The starting design is a 123-residue nanobody that sits against the strands and neighbouring helices of a winged helix-turn-helix transcriptional regulator from Streptomyces.

Target sequence: MIGRRWTGSVVQAAGQGARRFSEYRAMIEGISDRLLSQRLKELEAAGLIDRAVVPSTPVQILYQLTPDGQALVDALLPLAQWSQRRSGYRGGSRLPAA

Starting nanobody: EVQLVESGGGLVKPGGSLRLSCAASGRTISNFLMAWFRQAPGKEREFVSAIRTRGKTYYADSVKGRFTISRDNAKNSLYLQMNSLRAEDTAVYYCAAEDGRYSEGDYINFPYWGQGTLVTVSS

Backbone model:
Amino acid sequence: MIGRRWTGSVVQAAGQGARRFSEYRAMIEGISDRLLSQRLKELEAAGLIDRAVVPSTPVQILYQLTPDGQALVDALLPLAQWSQRRSGYRGGSRLPAA
Amino acid sequence: EVQLVESGGGLVKPGGSLRLSCAASGRTISNFLMAWFRQAPGKEREFVSAIRTRGKTYYADSVKGRFTISRDNAKNSLYLQMNSLRAEDTAVYYCAAEDGRYSEGDYINFPYWGQGTLVTVSS
């Protein structure tokens, strides 16, 4: 599931605060609406994202991390940081604060 | 394709109760997002209540605590129990259904609608 094309990007966008469909689309360059919809449906079925209804007129949908989804994001953060450092990221060394 | 038929509307005095029913046919509704909407004369159609496939319910602020949505998957039916009715609840009430295949964008598109049932709250 996580290794599927775009699934990691959707999870990352959710971790960065995306909730509306349009927010996910804006954060994930190149994803089609059809594929984004499919990935969100899969993540909902897996219990990682909740499809919440906003009781308004017109009726709005939010796609929000569940507690399990947040735990997944939290578990992936160290891997993402490790990967960033390996890719040659040179943010300068940080000296211990005095 | 699903067909929805509402029933149970009528004339009721303020403070009274009514139970609306929505019979579905063509497909089972167990996997659908089901909702009630209403439209008062001269006003736009507005959201009343929804129930998700896993049973979580949602209510417009104006009806919270007075209205209860439920579904009976064995009868393929949706219900709205309306208590403590007020004059402002007078409207045509519509049943609507969405099966998740049209979930692109920020808003829910409900492709399936009933023809409505009239509720009149008047002394």

All structures and binding changes here come from computational prediction, not from the bench. Residues are numbered sequentially along each chain, without an antibody numbering scheme.

The binder's Leu33, Phe37, Phe47 and Tyr58 cover a hydrophobic stretch formed by target Val53, Pro55 and Val59. In CDR3, Asp106 and Ile108 pair backbone to backbone with target Ile61 and Val59, while Glu98 forms a salt bridge with target Arg51. CDR2 faces the target's acidic Glu44 and Asp50. Each round alters the best binder so far, which serves as the template.

Bearing tyrosine 58 to methionine and tyrosine 107 to asparagine, the first variant is predicted to bind less strongly. Met58 still rests on target Val53, but Asn107 reaches only target Pro58, where the ring also covered Gln60. Hydrogen bonds from binder Phe47 and Arg54 disappear too. Lost aromatic surface may be the cost, though the two changes cannot be separated.

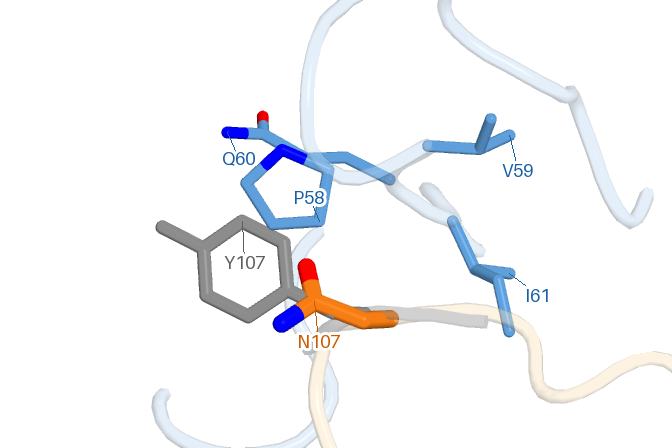
Tyrosine 107 to asparagine beside target Pro58 and Gln60, with the old side chain gray, the new one orange and target residues blue. The close-ups each come from a single predicted structure, whose polar contacts are dashed; the text goes by what most predictions agree on, which may be fewer bonds.

With arginine 52 to asparagine, the modelled complex seems more tightly bound, and this becomes the template. Asn52 gives up salt bridges to target Glu44 and Asp50 but keeps the hydrogen bond to the backbone of Arg51. Binder Leu33 now meets target Arg51, and binder Phe47 and Ala50 close onto Val53. The shorter side chain probably lets this face settle closer, outweighing the salt bridges and the hydrogen bonds lost from binder Phe47 and Arg54.

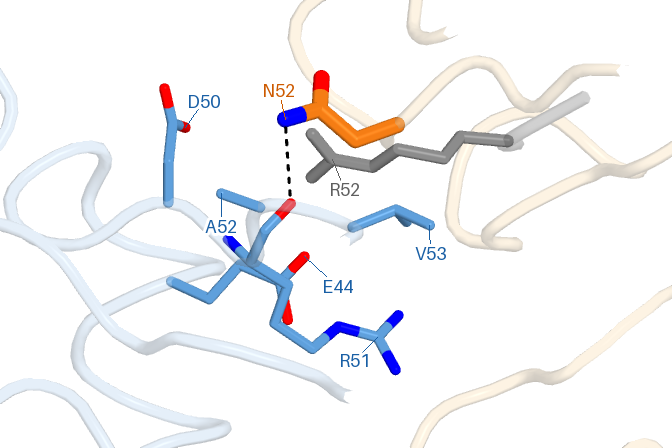
Arginine 52 to asparagine, with target Glu44, Asp50, Arg51 and Val53.

After tyrosine 102 to leucine and glutamate 104 to tyrosine, predicted binding remains comparable, so the template stays. Neither residue at 102 holds a lasting contact. Tyr104 removes a negative charge from beside target Asp33 and lies against Asp33, Arg34 and Ser37, while binder Ile108 loses touch with target Ile61. Relieving the apparent repulsion brings no net gain here.

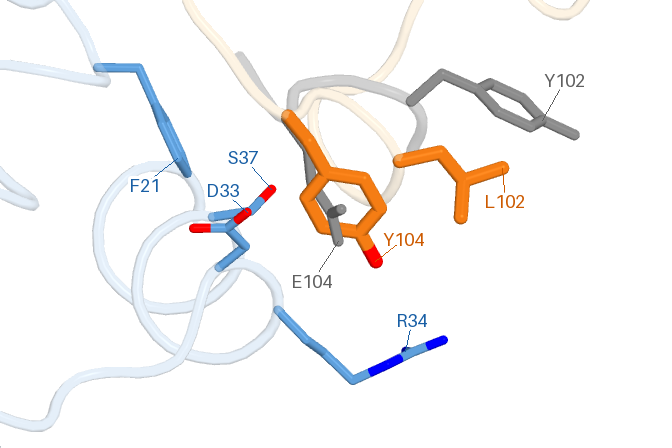
Glutamate 104 to tyrosine and tyrosine 102 to leucine, with target Asp33, Arg34 and Ser37.

Bearing lysine 56 to arginine along with glutamate 104 to tyrosine, the binder is expected to hold the target with much the same strength. Arg56 makes a salt bridge to target Asp50, which the lysine only grazed, and Tyr104 lies as in the previous round. Surface salt bridges often barely repay the cost of shedding water, which may apply here. Neither change is kept.

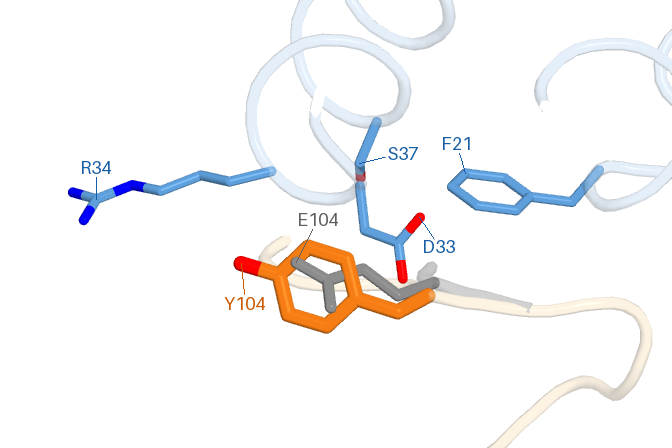
Glutamate 104 to tyrosine near target Phe21, Asp33, Arg34 and Ser37.

With arginine 54 to asparagine, tyrosine 58 to alanine and aspartate 106 to tyrosine, the computed complex seems far more loosely bound. The variant cannot be placed reliably, so only the old contacts offer clues. In the template, Arg54 leans on target Asp50 and Thr66, Tyr58 covers target Ala52 and Val53, and Asp106 hydrogen-bonds to the backbone of target Phe21 and Ser22. A bulky ring is unlikely to replace that small carboxylate, but any of the changes could contribute.

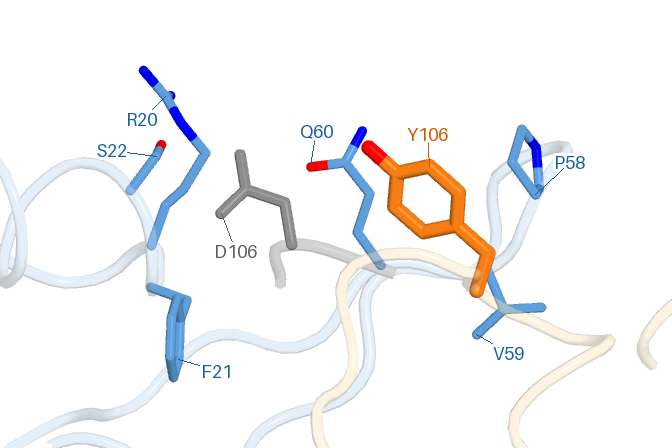
Aspartate 106 to tyrosine, laid onto the earlier design's pose beside target Arg20, Phe21 and Ser22.

After arginine 54 to serine and glutamate 104 to isoleucine, predicted binding improves, and both changes enter the template. Ser54 hydrogen-bonds to target Asp50, which also gains a salt bridge from binder Lys56. Ile104 removes the like charge near target Asp33 and reaches the ring of Phe21. That hydrophobic contact may matter, since the tyrosine variants also removed the charge without benefit, but the credit could equally lie in CDR2.

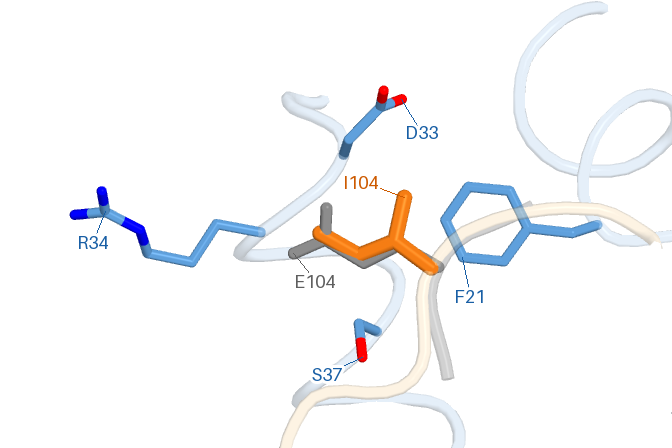
Glutamate 104 to isoleucine, with target Phe21 and Asp33.

Bearing serine 54 back to arginine, serine 103 to proline and isoleucine 104 to tyrosine, the binder is predicted to bind more strongly, and all three are carried forward. Tyr104 now occupies a different site, a pocket lined by target Phe21, Ser37, Leu40, Lys41 and Tyr63, and hydrogen-bonds to Glu44 and Arg51. The backbone of binder Gly100 and Tyr102 gains bonds to target Lys41, and that of Gly105 to target Tyr63. Arg54 forms a salt bridge with target Asp50. Pro103 makes little contact itself, but proline restricts the backbone and may help steer the tyrosine into a site it missed before.

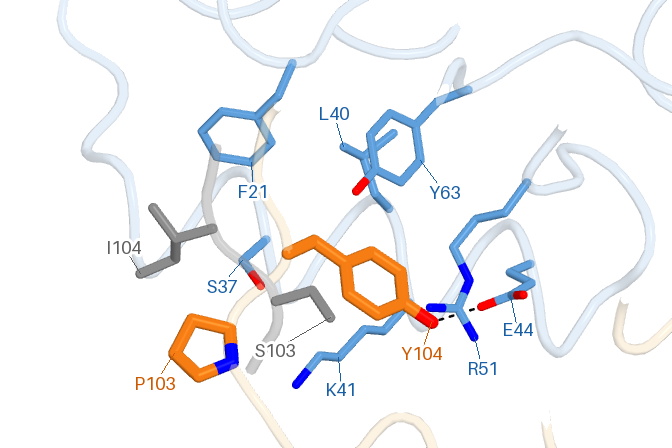
Isoleucine 104 to tyrosine and serine 103 to proline among target Phe21, Leu40, Lys41, Glu44, Arg51 and Tyr63.

With tyrosine 104 to asparagine, the modelled complex seems much more loosely bound. Asn104 only brushes target Phe21, and the backbone bonds from binder Tyr102 and Gly105 are lost. This single change isolates the tyrosine's importance in this template: its ring apparently both fills the pocket and holds the surrounding loop against the target.

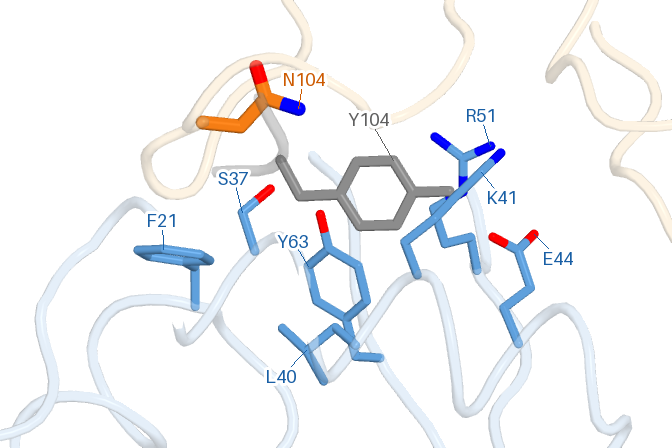
Tyrosine 104 to asparagine, with target Phe21, Leu40, Glu44 and Tyr63.

After glutamate 98 to aspartate, glycine 100 to alanine and tyrosine 107 to arginine, computed binding deteriorates. Asp98 preserves the salt bridge to target Arg51. Ala100 touches target Lys41 but lacks the glycine's backbone hydrogen bond, and Arg107 keeps target Pro58 while losing Gln60. Both rounds that replace Tyr107 lose that contact and fare worse, which suggests the ring is useful, although neither tests it alone.

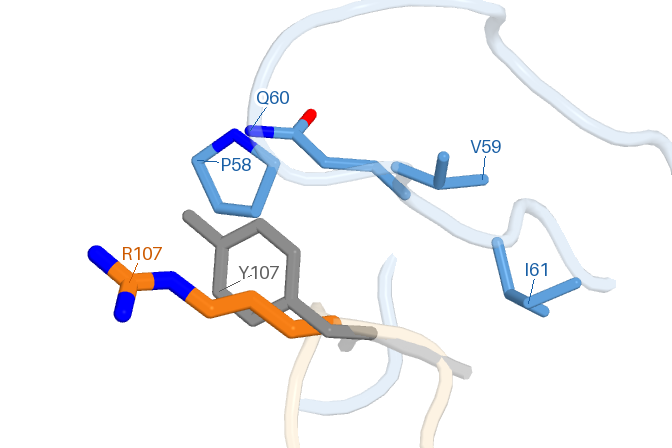
Tyrosine 107 to arginine beside target Pro58 and Gln60.

Bearing tyrosine 58 to tryptophan, the binder has essentially unchanged predicted affinity, and the template stands. The larger ring covers the same target residues, Ala52 and Val53, while binder Thr53 loses its hydrogen bond to target Glu44. Tyrosine seems already large enough for this patch.

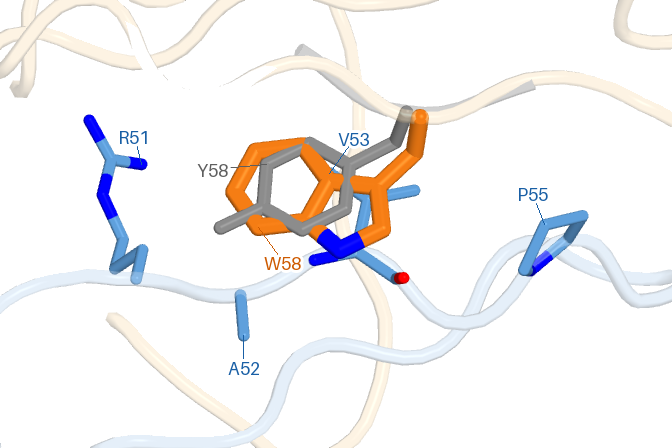
Tyrosine 58 to tryptophan, with target Ala52, Val53 and Pro55.

With tyrosine 59 to methionine, the modelled complex seems just as tightly bound, and the change is not kept. Either side chain only skims target Pro55, so there is probably little to gain or lose at this edge.

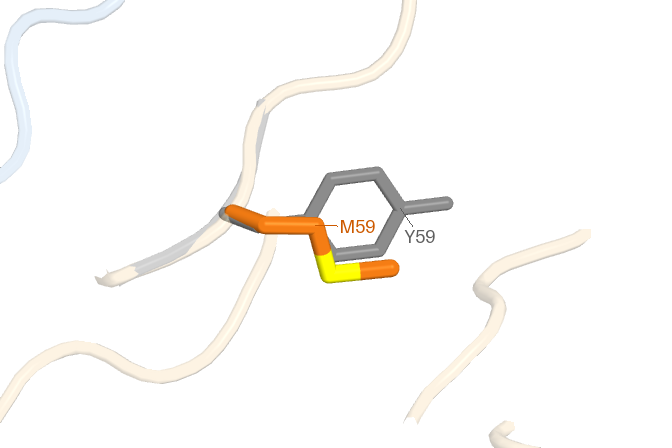
Tyrosine 59 to methionine, with no target residue near enough to be drawn.

After lysine 56 to asparagine, proline 103 to serine and aspartate 106 to serine, predicted binding deteriorates sharply. Ser106 retains the backbone pairing with target Ile61 but loses the aspartate's hydrogen bonds to Phe21 and Ser22. Binder Tyr104 slips off target Phe21, and the links from binder Tyr102 to Lys41 and from Arg54 to the charge of Asp50 go as well. New hydrogen bonds, including Asn56 to target Asp50 and Ser103 to target Tyr63, do not compensate. A missing carboxylate anchor and a more flexible loop are both plausible causes.

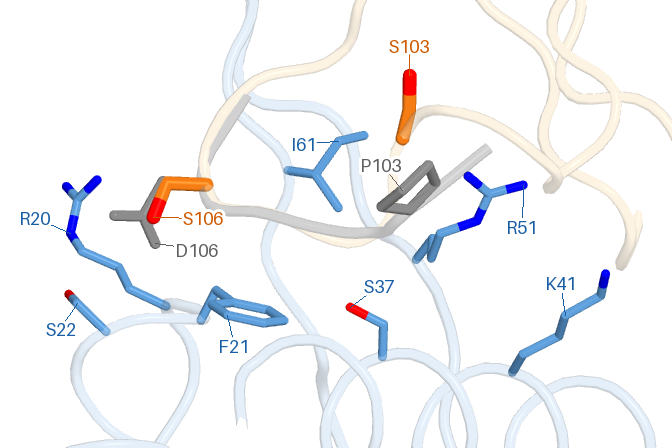
Aspartate 106 to serine and proline 103 to serine, with target Phe21, Ser22, Lys41 and Ile61.

Bearing alanine 50 to methionine and asparagine 52 to glutamate, the binder is expected to bind far less strongly. Glu52 loses the hydrogen bond to the backbone of target Arg51. Met50 still touches target Val53, but binder Leu33 and Phe47 come away from it, and Leu33 also leaves Arg51. The longer side chains probably wedge this face open, and the glutamate may be unwelcome near the target's acidic residues.

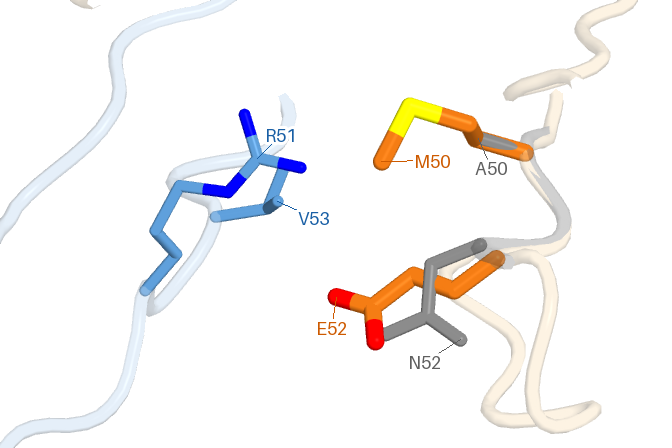
Asparagine 52 to glutamate and alanine 50 to methionine near target Arg51 and Val53, with the old binder laid onto the new pose.

With lysine 56 to tyrosine, the computed complex seems about as tightly bound as the template, which is retained. The ring rests on target Asp50, which the lysine scarcely reaches. As with arginine earlier, extra contact from this position appears to count for little.

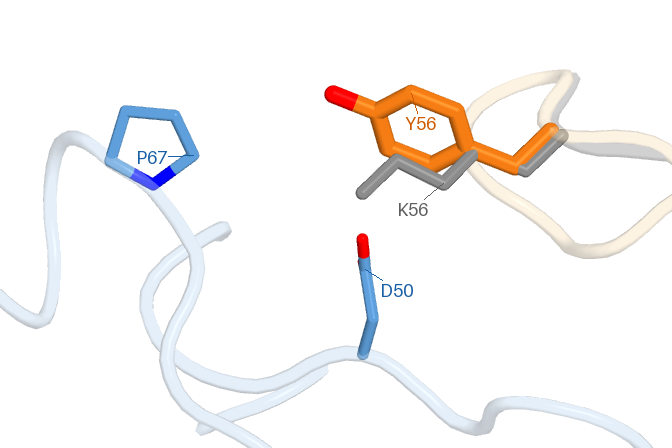
Lysine 56 to tyrosine, with target Asp50 and Pro67.

After threonine 53 to lysine, predicted binding remains comparable, and the threonine stays. Its hydrogen bond to target Glu44 gives way to a salt bridge and some packing against the same residue. One polar link replaces another, perhaps with the cost of ordering a long side chain cancelling the added attraction.

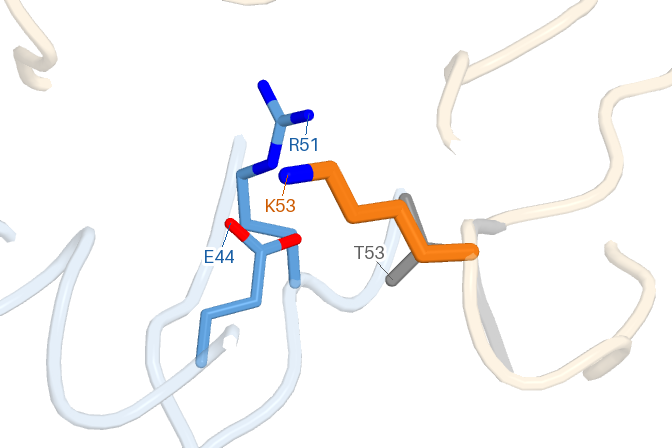
Threonine 53 to lysine beside target Glu44 and Arg51.

Bearing tyrosine 102 to phenylalanine, the binder is modelled as binding with similar strength, leaving the template as it is. Both residues hydrogen-bond to target Lys41 through their backbone, which would explain why the hydroxyl is dispensable.

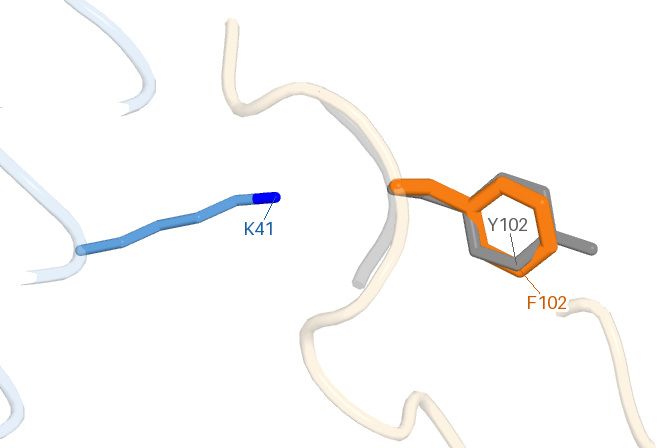
Tyrosine 102 to phenylalanine, with target Lys41.

With leucine 33 to phenylalanine, tyrosine 59 to isoleucine and tyrosine 104 to leucine, the predicted complex seems more loosely bound. Leu104 keeps most of the pocket contacts but cannot make the tyrosine's hydrogen bonds to target Glu44 and Arg51. Phe33 additionally reaches target Ile61, binder Ala50 loses target Val53, and Ile59 remains peripheral. The setback is milder than with asparagine at 104, consistent with hydrophobic filling doing part of the tyrosine's job, though the accompanying changes blur the comparison.

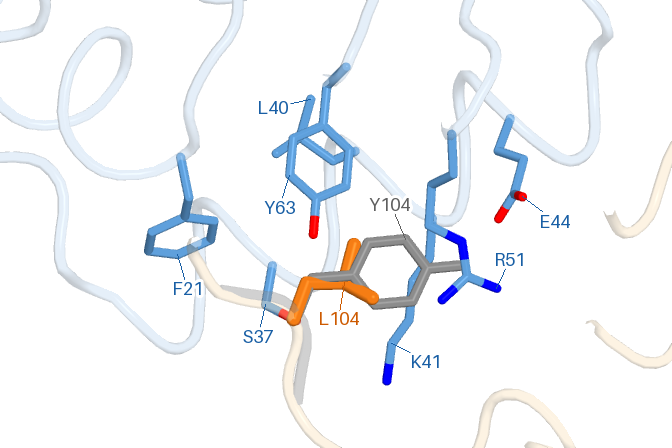
Tyrosine 104 to leucine among target Phe21, Leu40, Glu44, Arg51 and Tyr63.

The best design overall is the template from the seventh round, which has a confidently modelled interface and is predicted to bind far better than the start. It carries arginine 52 to asparagine, serine 103 to proline and glutamate 104 to tyrosine, with position 54 back at its original arginine.

Final nanobody: EVQLVESGGGLVKPGGSLRLSCAASGRTISNFLMAWFRQAPGKEREFVSAINTRGKTYYADSVKGRFTISRDNAKNSLYLQMNSLRAEDTAVYYCAAEDGRYPYGDYINFPYWGQGTLVTVSS

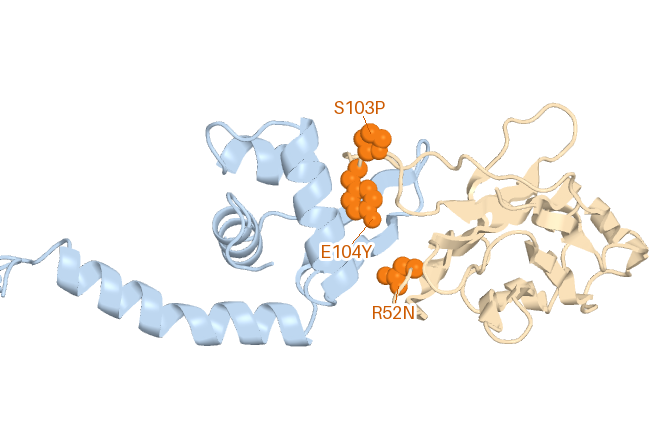
The final complex, with the target pale blue, the binder pale orange and side chains that differ from the start as orange spheres.

Against this target, the predictions favor a CDR3 that seats a tyrosine at 104 between target Phe21, Leu40 and Tyr63, with hydrogen bonds to Glu44 and Arg51. The tyrosine appears to pay off only when the loop delivers it there, possibly helped by proline at 103. They also favor keeping the binder's Asp106 against target Phe21 and Ser22, an aromatic ring at 107 over Pro58 and Gln60, and the backbone pairing with Val59 and Ile61, although the evidence for 106 and 107 comes from combined changes.

Around target Val53, the preferred binder packs closely through Leu33, Phe47 and an aromatic residue at 58, with a small residue at 50 and a short, neutral hydrogen-bonding one at 52. Binder positions 53, 56, 59 and 102 tolerate the single changes tried, and an added salt bridge is no guarantee of better predicted binding. The things to avoid are bulk or charge at 50 and 52, a small polar residue at 104, and loss of the carboxylate at 106.